The target was the endoribonuclease YoeB from the Terrabacteria group.

Target sequence: MPYFWSDSAWGDYQYWLSQDKKTLRRVNALLKEISRVGEKPFGKAEILKGTEGLRSVRIDQKNRLVYKVDGDVVRVVSVRGHYSDK

Starting minibinder sequence: ESLLIEMMRLLSKMLFEGIDPESIAEMRRLLREYEARHGKKGSKEMEDYRRIKRQFRTAAAQFAREQ

Computed backbone of the complex, before any changes:
């Protein structure tokens, strides 16, 4: 499935690309799994209640990947920090 | 498959694998084709298109500086 990036997620990805390749590798691995799994349940992902299908996956203790599967597209909302209360 | 999906796929490839002249040329072709077919509409789809275009322009400008 192709990815569509929010402006925030685009900037987050660029941040990892320039500052932390280890974290970038974790992000890339998660994105590949998300694209492969699609709309099916993904055991690493929490469904965010009170949203329109947002899911959250832990990157590490400080960072979560937030996304939504929208038809044939993975909408990447955030790949740095916590989305939880924005 | 829709033009937006093709653009999303290409832009993501450029983000993951790096940018090259062929990818830039292909994205420019897709942008021109999209605008020819859809015109200047104020829809949510057009908002997605504008974001893709902006992200591409930023990436292409950075690539040009590094040449």
């Amino acid at each position: 499935m192709p990815y569509f990036w929010s402006d925030s997620a685009w900037g987050d990805y660029q941040y990892w690309l320039s500052q932390d390749k280890k974290t970038l590798r974790r992000v890339n691995a998660l994105l590949k799994e998300i694209s492969r799994v699609g709309e099916k349940p993904f055991g690493k992902a929490e469904i965010l209640k009170g949203t329109e299908g947002l899911r959250s996956v832990r990157i590490d203790q400080k960072n979560r990947l937030v996304y939504k599967v929208d038809g044939d597209v993975v909408r990447v909302v955030s790949v740095r920090g916590h989305y939880s209360d924005k | 498959e829709s033009l937006l999906i093709e653009m999303m796929r290409l832009l993501s490839k450029m983000l993951f694998e790096g940018i090259d002249p062929e990818s830039i040329a292909e994205m420019r072709r897709l942008l021109r084709e999209y605008e020819a077919r859809h015109g200047k509409k104020g829809s949510k789809e057009m908002e997605d298109y504008r974001r893709i275009k902006r992200q591409f322009r930023t990436a292409a400008a950075q690539f040009a500086r590094e040449q």

All structures and outcomes described here were computed, and none was measured.

The first design changed binder Leu15 to Ala, Phe16 to Gln and Gln55 to Asn, which made the binder less sticky toward the target in the prediction. In the starting sequence, which served as the parent, Leu15 and Phe16 of helix 1 together covered target Tyr3, Trp5, Trp10, Tyr13 and Leu31. Binder Gln55, in helix 3, lay against target Trp10 and hydrogen-bonded to Asp7 and the Trp5 backbone. The variant could not be placed reliably. Less hydrophobic surface and a shorter amide side chain were both plausible causes.

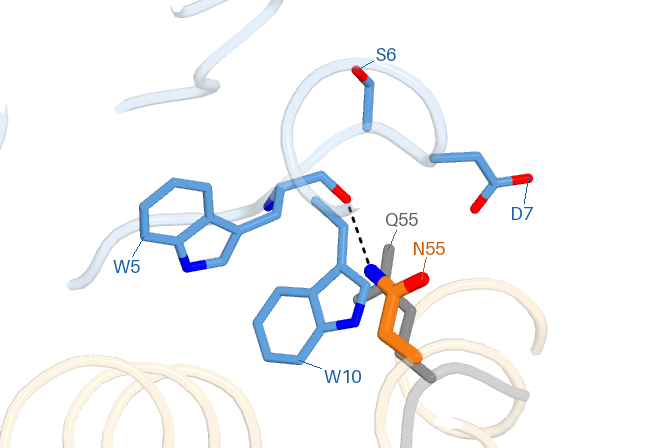
Binder Gln55 to Asn, with the old side chain in gray, the new one in orange and target Trp5, Ser6, Asp7 and Trp10 in blue. Dashes in these pictures mark polar contacts in a single prediction; the text counts only contacts that most of the models share.

With binder Leu15 to Tyr and Arg51 to Ile, predicted affinity went sharply down. Leu15 had sat among target Trp5, Trp10 and Tyr13, while binder Arg51, in helix 3, had rested on target Phe4 and Ser6 and formed a salt bridge with Asp7. No dependable arrangement of the complex emerged. Tyrosine may have been too bulky for the aromatic cluster, and isoleucine removed a positive charge beside an acid, but the two effects could not be separated.

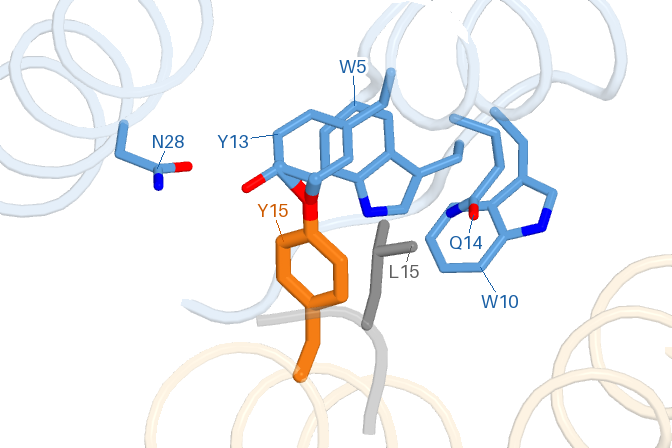
Binder Leu15 to Tyr beside target Trp5, Trp10, Tyr13, Gln14 and Asn28.

Once Ser12 to Gln and Leu15 to Pro were introduced into the binder, the modelled interaction weakened greatly. Ser12, in helix 1, had hydrogen-bonded to target Trp5 and the backbone of Tyr3, at a close approach that might not accommodate glutamine. Proline lacks the backbone hydrogen needed within a helix, so it could have distorted helix 1 as well as removing the leucine's packing. Both explanations were inferences, since the variant's position was uncertain.

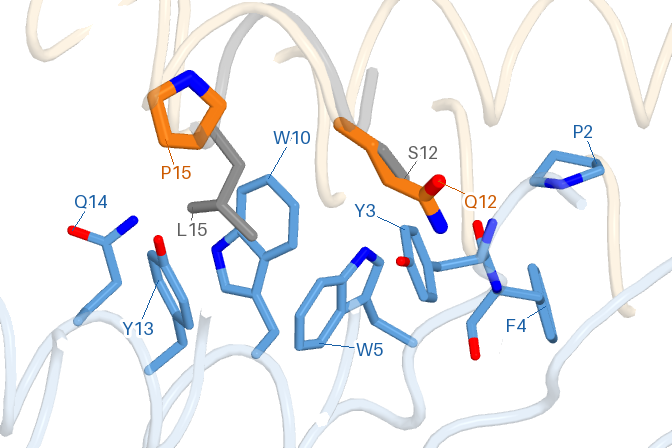
Binder Leu15 to Pro and Ser12 to Gln, laid onto the parent's pose near target Tyr3, Trp5, Trp10 and Tyr13.

What binder Arg51 to Lys and Thr58 to Glu produced was tighter predicted binding. Lys51 still lay against target Phe4 and Asp7, although it lacked the arginine's salt bridge and its contact with target Ser6. Farther along helix 3, binder Thr58 had made no lasting contact, whereas the longer glutamate hydrogen-bonded to target Trp10. A carboxylate is a good partner for an indole NH, so this bond was a plausible source of the gain, though neither replacement was tested alone. Both were carried forward in the new parent.

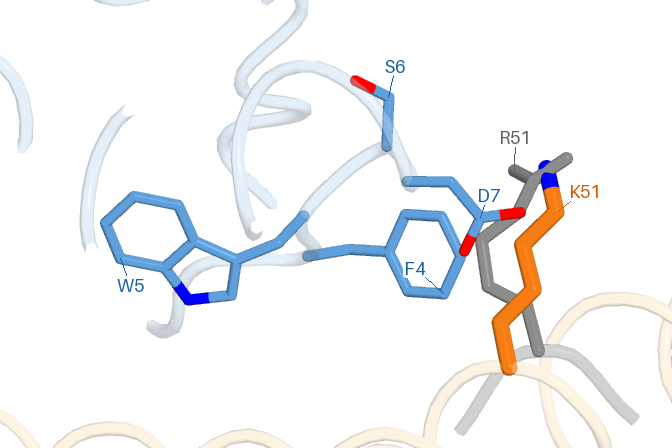
Binder Arg51 to Lys beside target Phe4, Trp5, Ser6 and Asp7.

Given Gln55 to Met, the binder was expected to bind the target far worse. In the parent, Gln55 hydrogen-bonded to the backbone of target Trp5 and leaned on Trp10. Methionine has a similar length but no amide, and the variant found no reliable place on the target. As the only replacement, it suggested that the position needed a polar group to meet the target's strand, and that nonpolar bulk was no substitute.

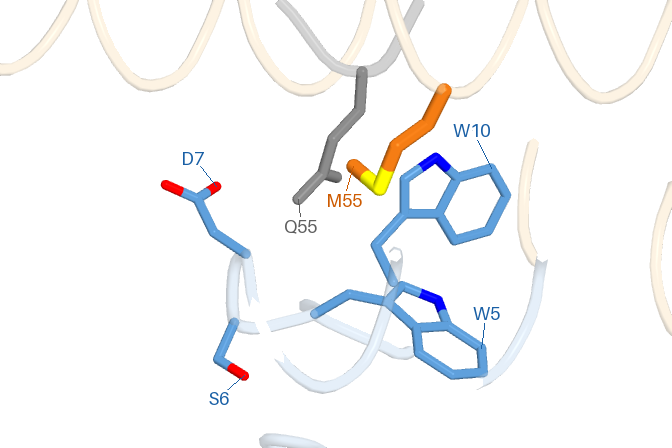
Binder Gln55 to Met with target Trp5, Ser6, Asp7 and Trp10.

The interaction made by the binder with Leu15 to Pro and Asp48 to Glu lost much of its predicted strength against the parent. Pro15 touched target Tyr13 but no longer Trp5 or Trp10. Its neighbours' contacts shifted too: binder Leu11 left target Trp10, and binder Phe16 exchanged target Trp5 for Lys32. In helix 3, Glu48 kept the aspartate's contact with target Phe4 and its salt bridge to Arg75. This pointed toward a disturbed helix 1, without clearing the glutamate.

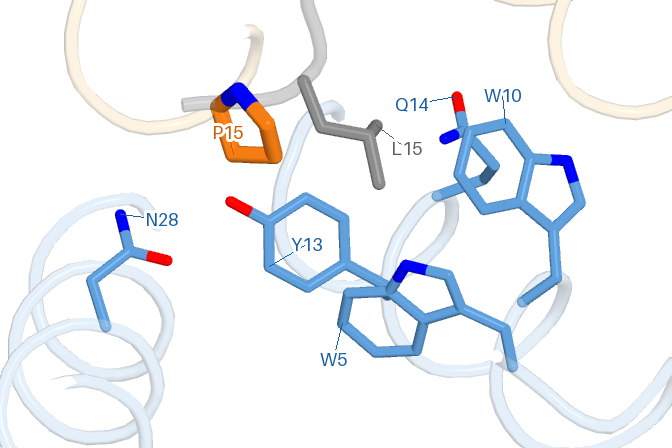
Binder Leu15 to Pro beside target Trp5, Trp10, Tyr13, Gln14 and Asn28.

Changing Leu11 to Tyr rendered the binder much less sticky toward the target, as computed. Leu11, one turn from Leu15 in the binder's first helix, had rested against target Trp10. The variant gave no trustworthy structure of the complex from which to read new contacts. A rigid ring with a polar tip may simply have been too large for the space that leucine occupied.

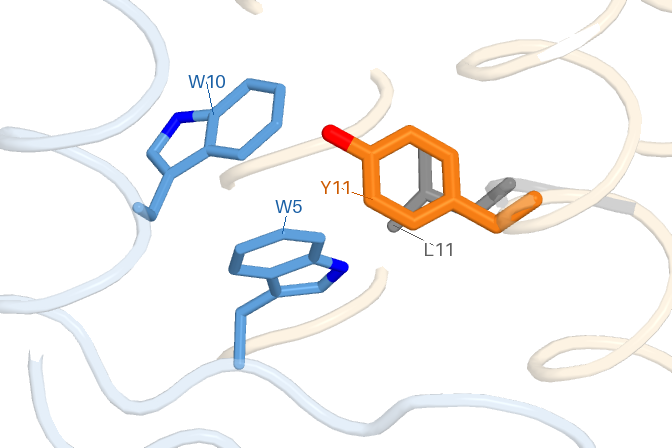
Binder Leu11 to Tyr next to target Trp5 and Trp10.

For binder Met8 to Ile together with Leu11 to Ile, predicted affinity fell steeply. Met8, in helix 1, had reached target Phe4 and Val73, whereas Ile8 touched target Pro2 and Phe4. Binder Ile11 still met target Trp10. Elsewhere, binder Ile5 lost target Pro2 and binder Phe16 lost target Trp5. Both replacements were hydrophobic, so shape seemed to matter: isoleucine branches close to the backbone and lacks methionine's flexible reach.

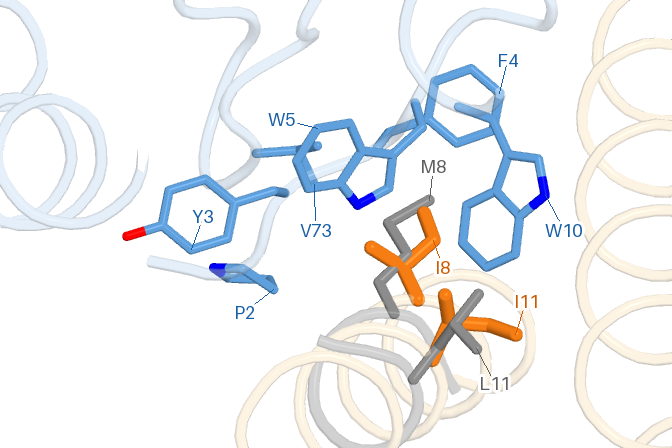
Binder Met8 to Ile and Leu11 to Ile with target Pro2, Phe4, Trp5, Trp10 and Val73.

Once the binder carried Asp48 to Ser and Arg54 to Lys, its computed interaction with the target weakened severely. Both of these helix 3 positions had formed salt bridges, Asp48 with target Arg75 and Arg54 with target Asp7. Serine removed the first charge, while lysine kept the second on a shorter side chain with fewer hydrogen-bonding options. Poorer charge pairing was a reasonable explanation, although the variant's placement was too uncertain to confirm it.

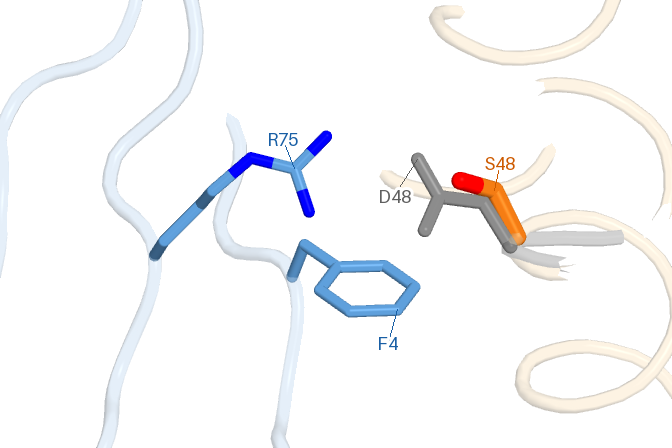
Binder Asp48 to Ser, laid onto the parent's pose beside target Phe4 and Arg75.

The result of binder Ser12 to Val and Gln55 to Leu was far weaker predicted binding. In this parent Ser12 only grazed target Tyr3 and Trp5, while binder Gln55 held its hydrogen bond to the target's Trp5 backbone. Neither new side chain could form hydrogen bonds, and no clear binding geometry was obtained. The outcome agreed with the earlier methionine at position 55, though valine may have added its own penalty.

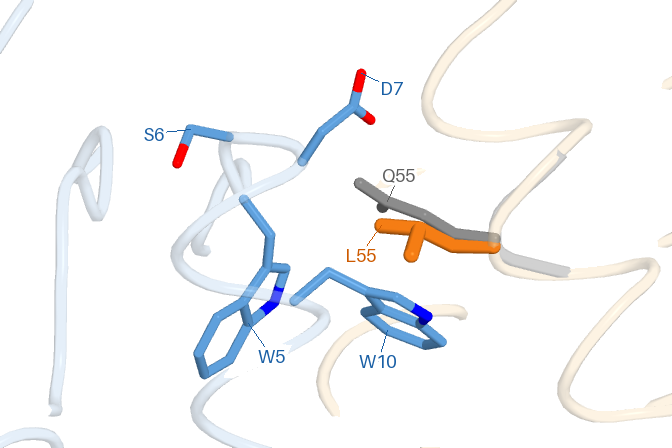
Binder Gln55 to Leu, laid onto the parent's pose beside target Trp5, Ser6, Asp7 and Trp10.

A binder given Leu15 to Ile, Asp48 to Ser and Ile52 to Met was predicted to bind much worse. Leu15 had contacted target Trp5, Trp10 and Tyr13, and binder Asp48 and Ile52 had both bordered target Phe4. The new contacts could not be established. As in the previous design containing Ser48, the charge that paired with target Arg75 was gone. That made serine a suspect, but left the effects of the two hydrophobic replacements unknown.

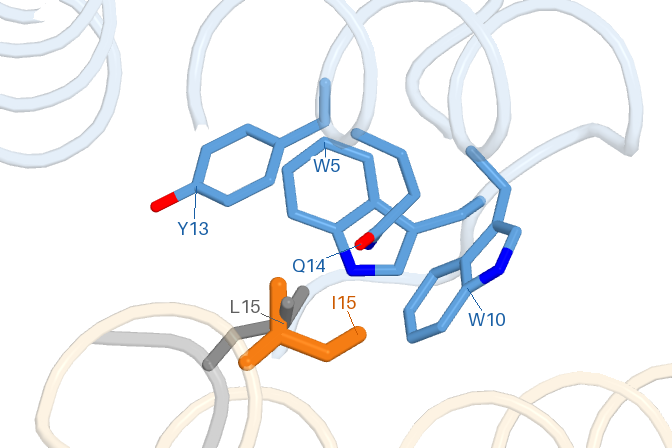
Binder Leu15 to Ile, laid onto the parent's pose near target Trp5, Trp10, Tyr13 and Gln14.

With binder Ser12 to Gln, Leu15 to Ala and Asp48 to Glu, the modelled interaction fell far short of the parent's strength. The variant had no well-defined position on the target. Alanine was probably too small to replace leucine among target Trp5, Trp10 and Tyr13, and glutamine may have crowded target Tyr3. Glutamate kept the charge facing target Arg75 but lengthened the side chain. Each replacement had already appeared in a poorer design, never alone.

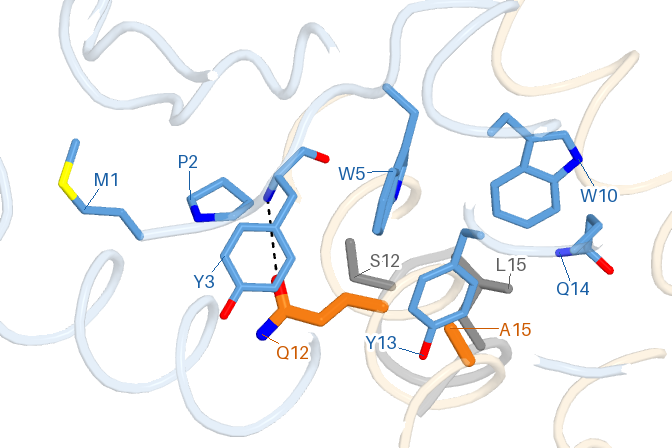
Binder Leu15 to Ala and Ser12 to Gln with target Tyr3, Trp5, Trp10 and Tyr13.

Changing Ile52 to Leu made the binder stickier toward the target in the prediction. Ile52 had lain against target Phe4, which the leucine only brushed. In helix 1, binder Ile5 moved from target Pro2 to Val73 and binder Met8 picked up target Pro2, while binder Leu11 and Leu15 lost target Trp10 and Tyr13, respectively. These contacts did not readily explain the gain. Leucine's greater preference for helices, or a better fit within the binder, may have contributed. This design became the parent.

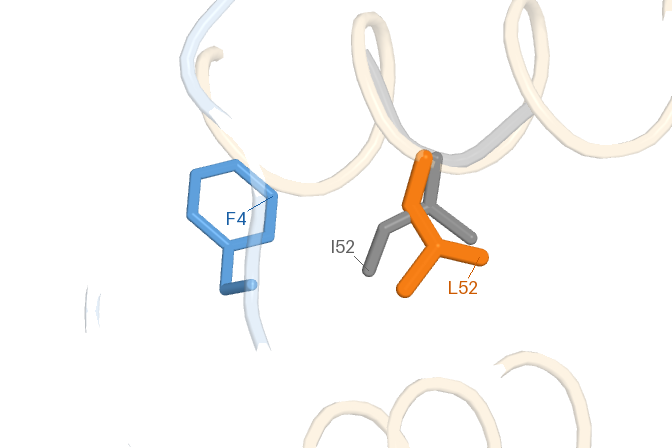
Binder Ile52 to Leu beside target Phe4.

Binder Asp48 to Met sent predicted affinity a long way down. Methionine preserved the contact with target Phe4 but could not form the salt bridge to Arg75. Binder Leu52 settled onto target Phe4, and binder Ile5 came away from target Val73. This single replacement gave the clearest evidence that the negative charge at position 48 mattered, and that hydrophobic packing nearby did not make up for it.

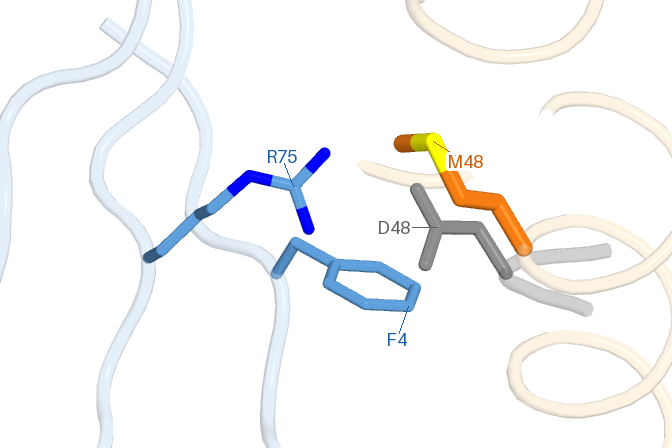
Binder Asp48 to Met with target Phe4 and Arg75.

After Met8 to Val, Leu15 to Tyr and Asp48 to Phe were introduced into the binder, the predicted interaction weakened drastically. Met8 had spanned target Pro2, Phe4 and Val73, Leu15 had met target Trp5 and Trp10, and Asp48 had paired with target Arg75. The complex could not be modelled with confidence. Each replacement raised a familiar concern: shorter reach at position 8, extra bulk at 15 and a missing charge at 48.

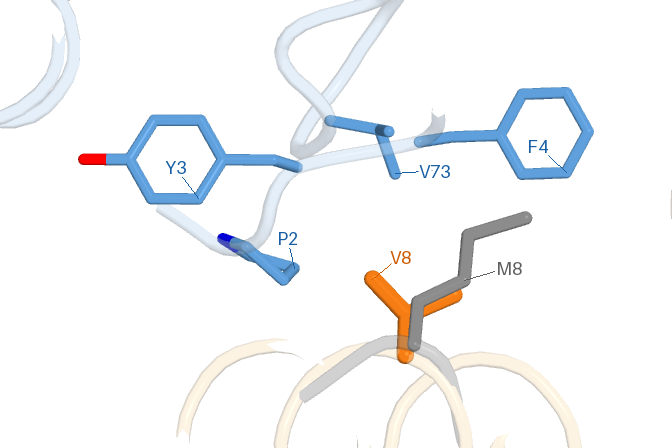
Binder Met8 to Val, laid onto the parent's pose near target Pro2, Tyr3, Phe4 and Val73.

Together, binder Glu6 to Arg, Leu15 to Ile and Leu31 to Met produced tighter predicted binding. Binder positions 6, in helix 1, and 31, in helix 2, had no persistent target contact before or after. Ile15 lay against target Trp10 and Tyr13, where leucine had met Trp5 and Trp10. Binder Phe16 and Gln55 gained packing against target Trp5, as did binder Glu58 against target Trp10. Isoleucine may have let its neighbours fit the aromatic cluster more closely, although indirect help from the other replacements remained possible. All three passed into the new parent.

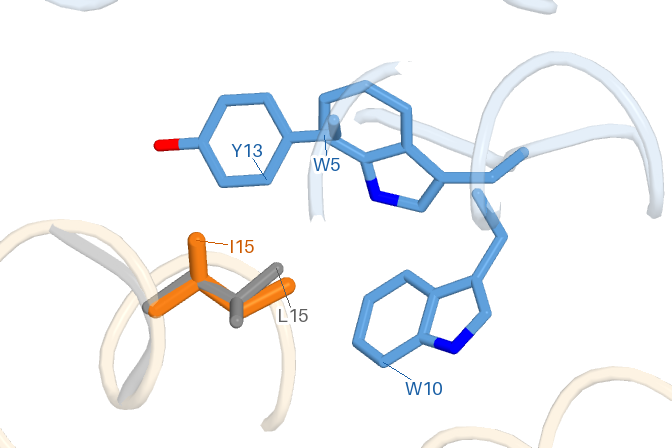
Binder Leu15 to Ile among target Trp5, Trp10 and Tyr13.

When given Met8 to Tyr, Arg9 to Val and Asp48 to Glu, the binder was expected to hold the target far less well. Met8 had covered target Phe4 and Val73, its neighbour Arg9 had touched target Pro2, and Asp48 had bridged to target Arg75. No convincing placement was found for the variant. A stiff ring beside a short, branched residue may have fitted the target's strands poorly, and the longer acid could also have contributed.

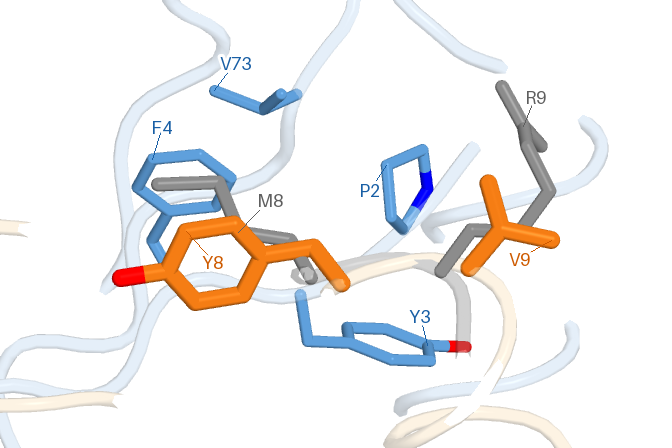
Binder Met8 to Tyr and Arg9 to Val with target Pro2, Tyr3, Phe4 and Val73.

The binder with Met8 to Tyr and Arg54 to Val lost a great deal of computed binding strength against the parent. Tyr8 kept target Phe4 but missed Val73, and Val54 gave up the salt bridge to target Asp7. Binder Ile5, Phe16 and Lys51 also lost target Val73, Trp5 and Phe4, respectively. New contacts, including binder Leu4 with target Phe4 and binder Gln62 with target Leu17, evidently did not compensate. Either replacement could have driven the loss.

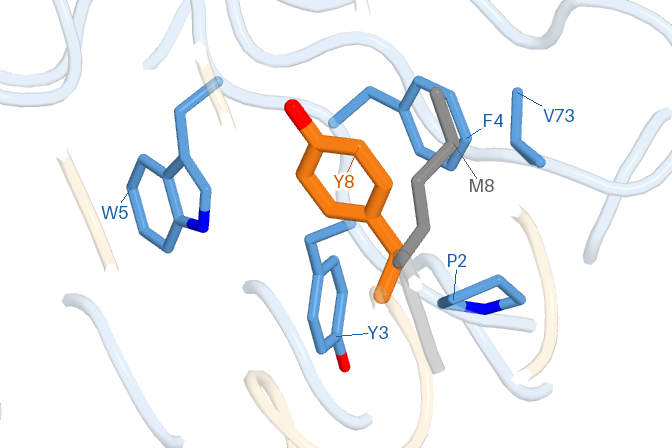
Binder Met8 to Tyr beside target Pro2, Tyr3, Phe4, Trp5 and Val73.

The best design overall combined binder Glu6 to Arg, Leu15 to Ile, Leu31 to Met, Arg51 to Lys, Ile52 to Leu and Thr58 to Glu. It ranked far above the starting binder in the predictions, and its interface was modelled with confidence.

Its sequence was: ESLLIRMMRLLSKMIFEGIDPESIAEMRRLMREYEARHGKKGSKEMEDYRKLKRQFREAAAQFAREQ

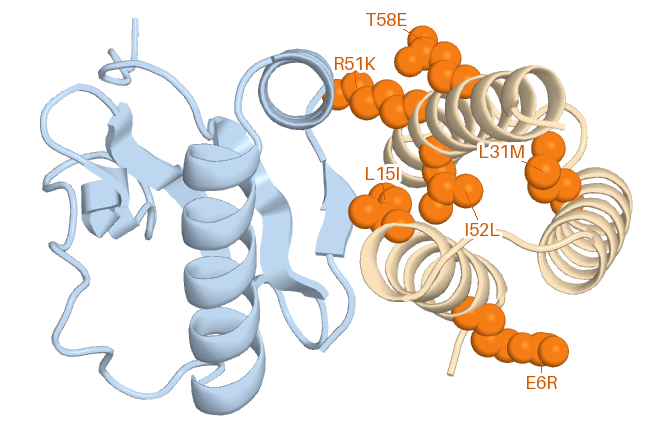
The whole final complex, with the target in pale blue, the binder in pale orange and the side chains that differ from the start as orange spheres.

The predictions favored a binder that covered the target's exposed aromatic residues with well-fitted hydrophobic side chains from helix 1. In the best design, flexible Met8 reached target Phe4 and Val73, with binder Ile5 also on Val73. Binder Ile15 met target Trp10 and Tyr13, and binder Phe16 lay across target Tyr3, Trp5, Asn28 and Leu31. Between these groups, the binder's small Ser12 hydrogen-bonded to the target's Tyr3 backbone. Leucine was preferred to tyrosine at binder position 11 and to isoleucine at 52, even though neither position was a main contact in the end.

On helix 3, the predictions favored specific polar partners: aspartate at 48 for target Arg75, glutamine at 55 for the target's Trp5 backbone, lysine at 51 and arginine at 54 beside target Asp7, and glutamate at 58 for target Trp10. Single replacements supported positions 48 and 55 most directly, and nonpolar side chains there were the clearest thing to avoid. With less certainty, because they were tried only in combinations, the predictions also disfavored proline, alanine or tyrosine at binder position 15, branched or aromatic residues at 8, and larger residues at 12.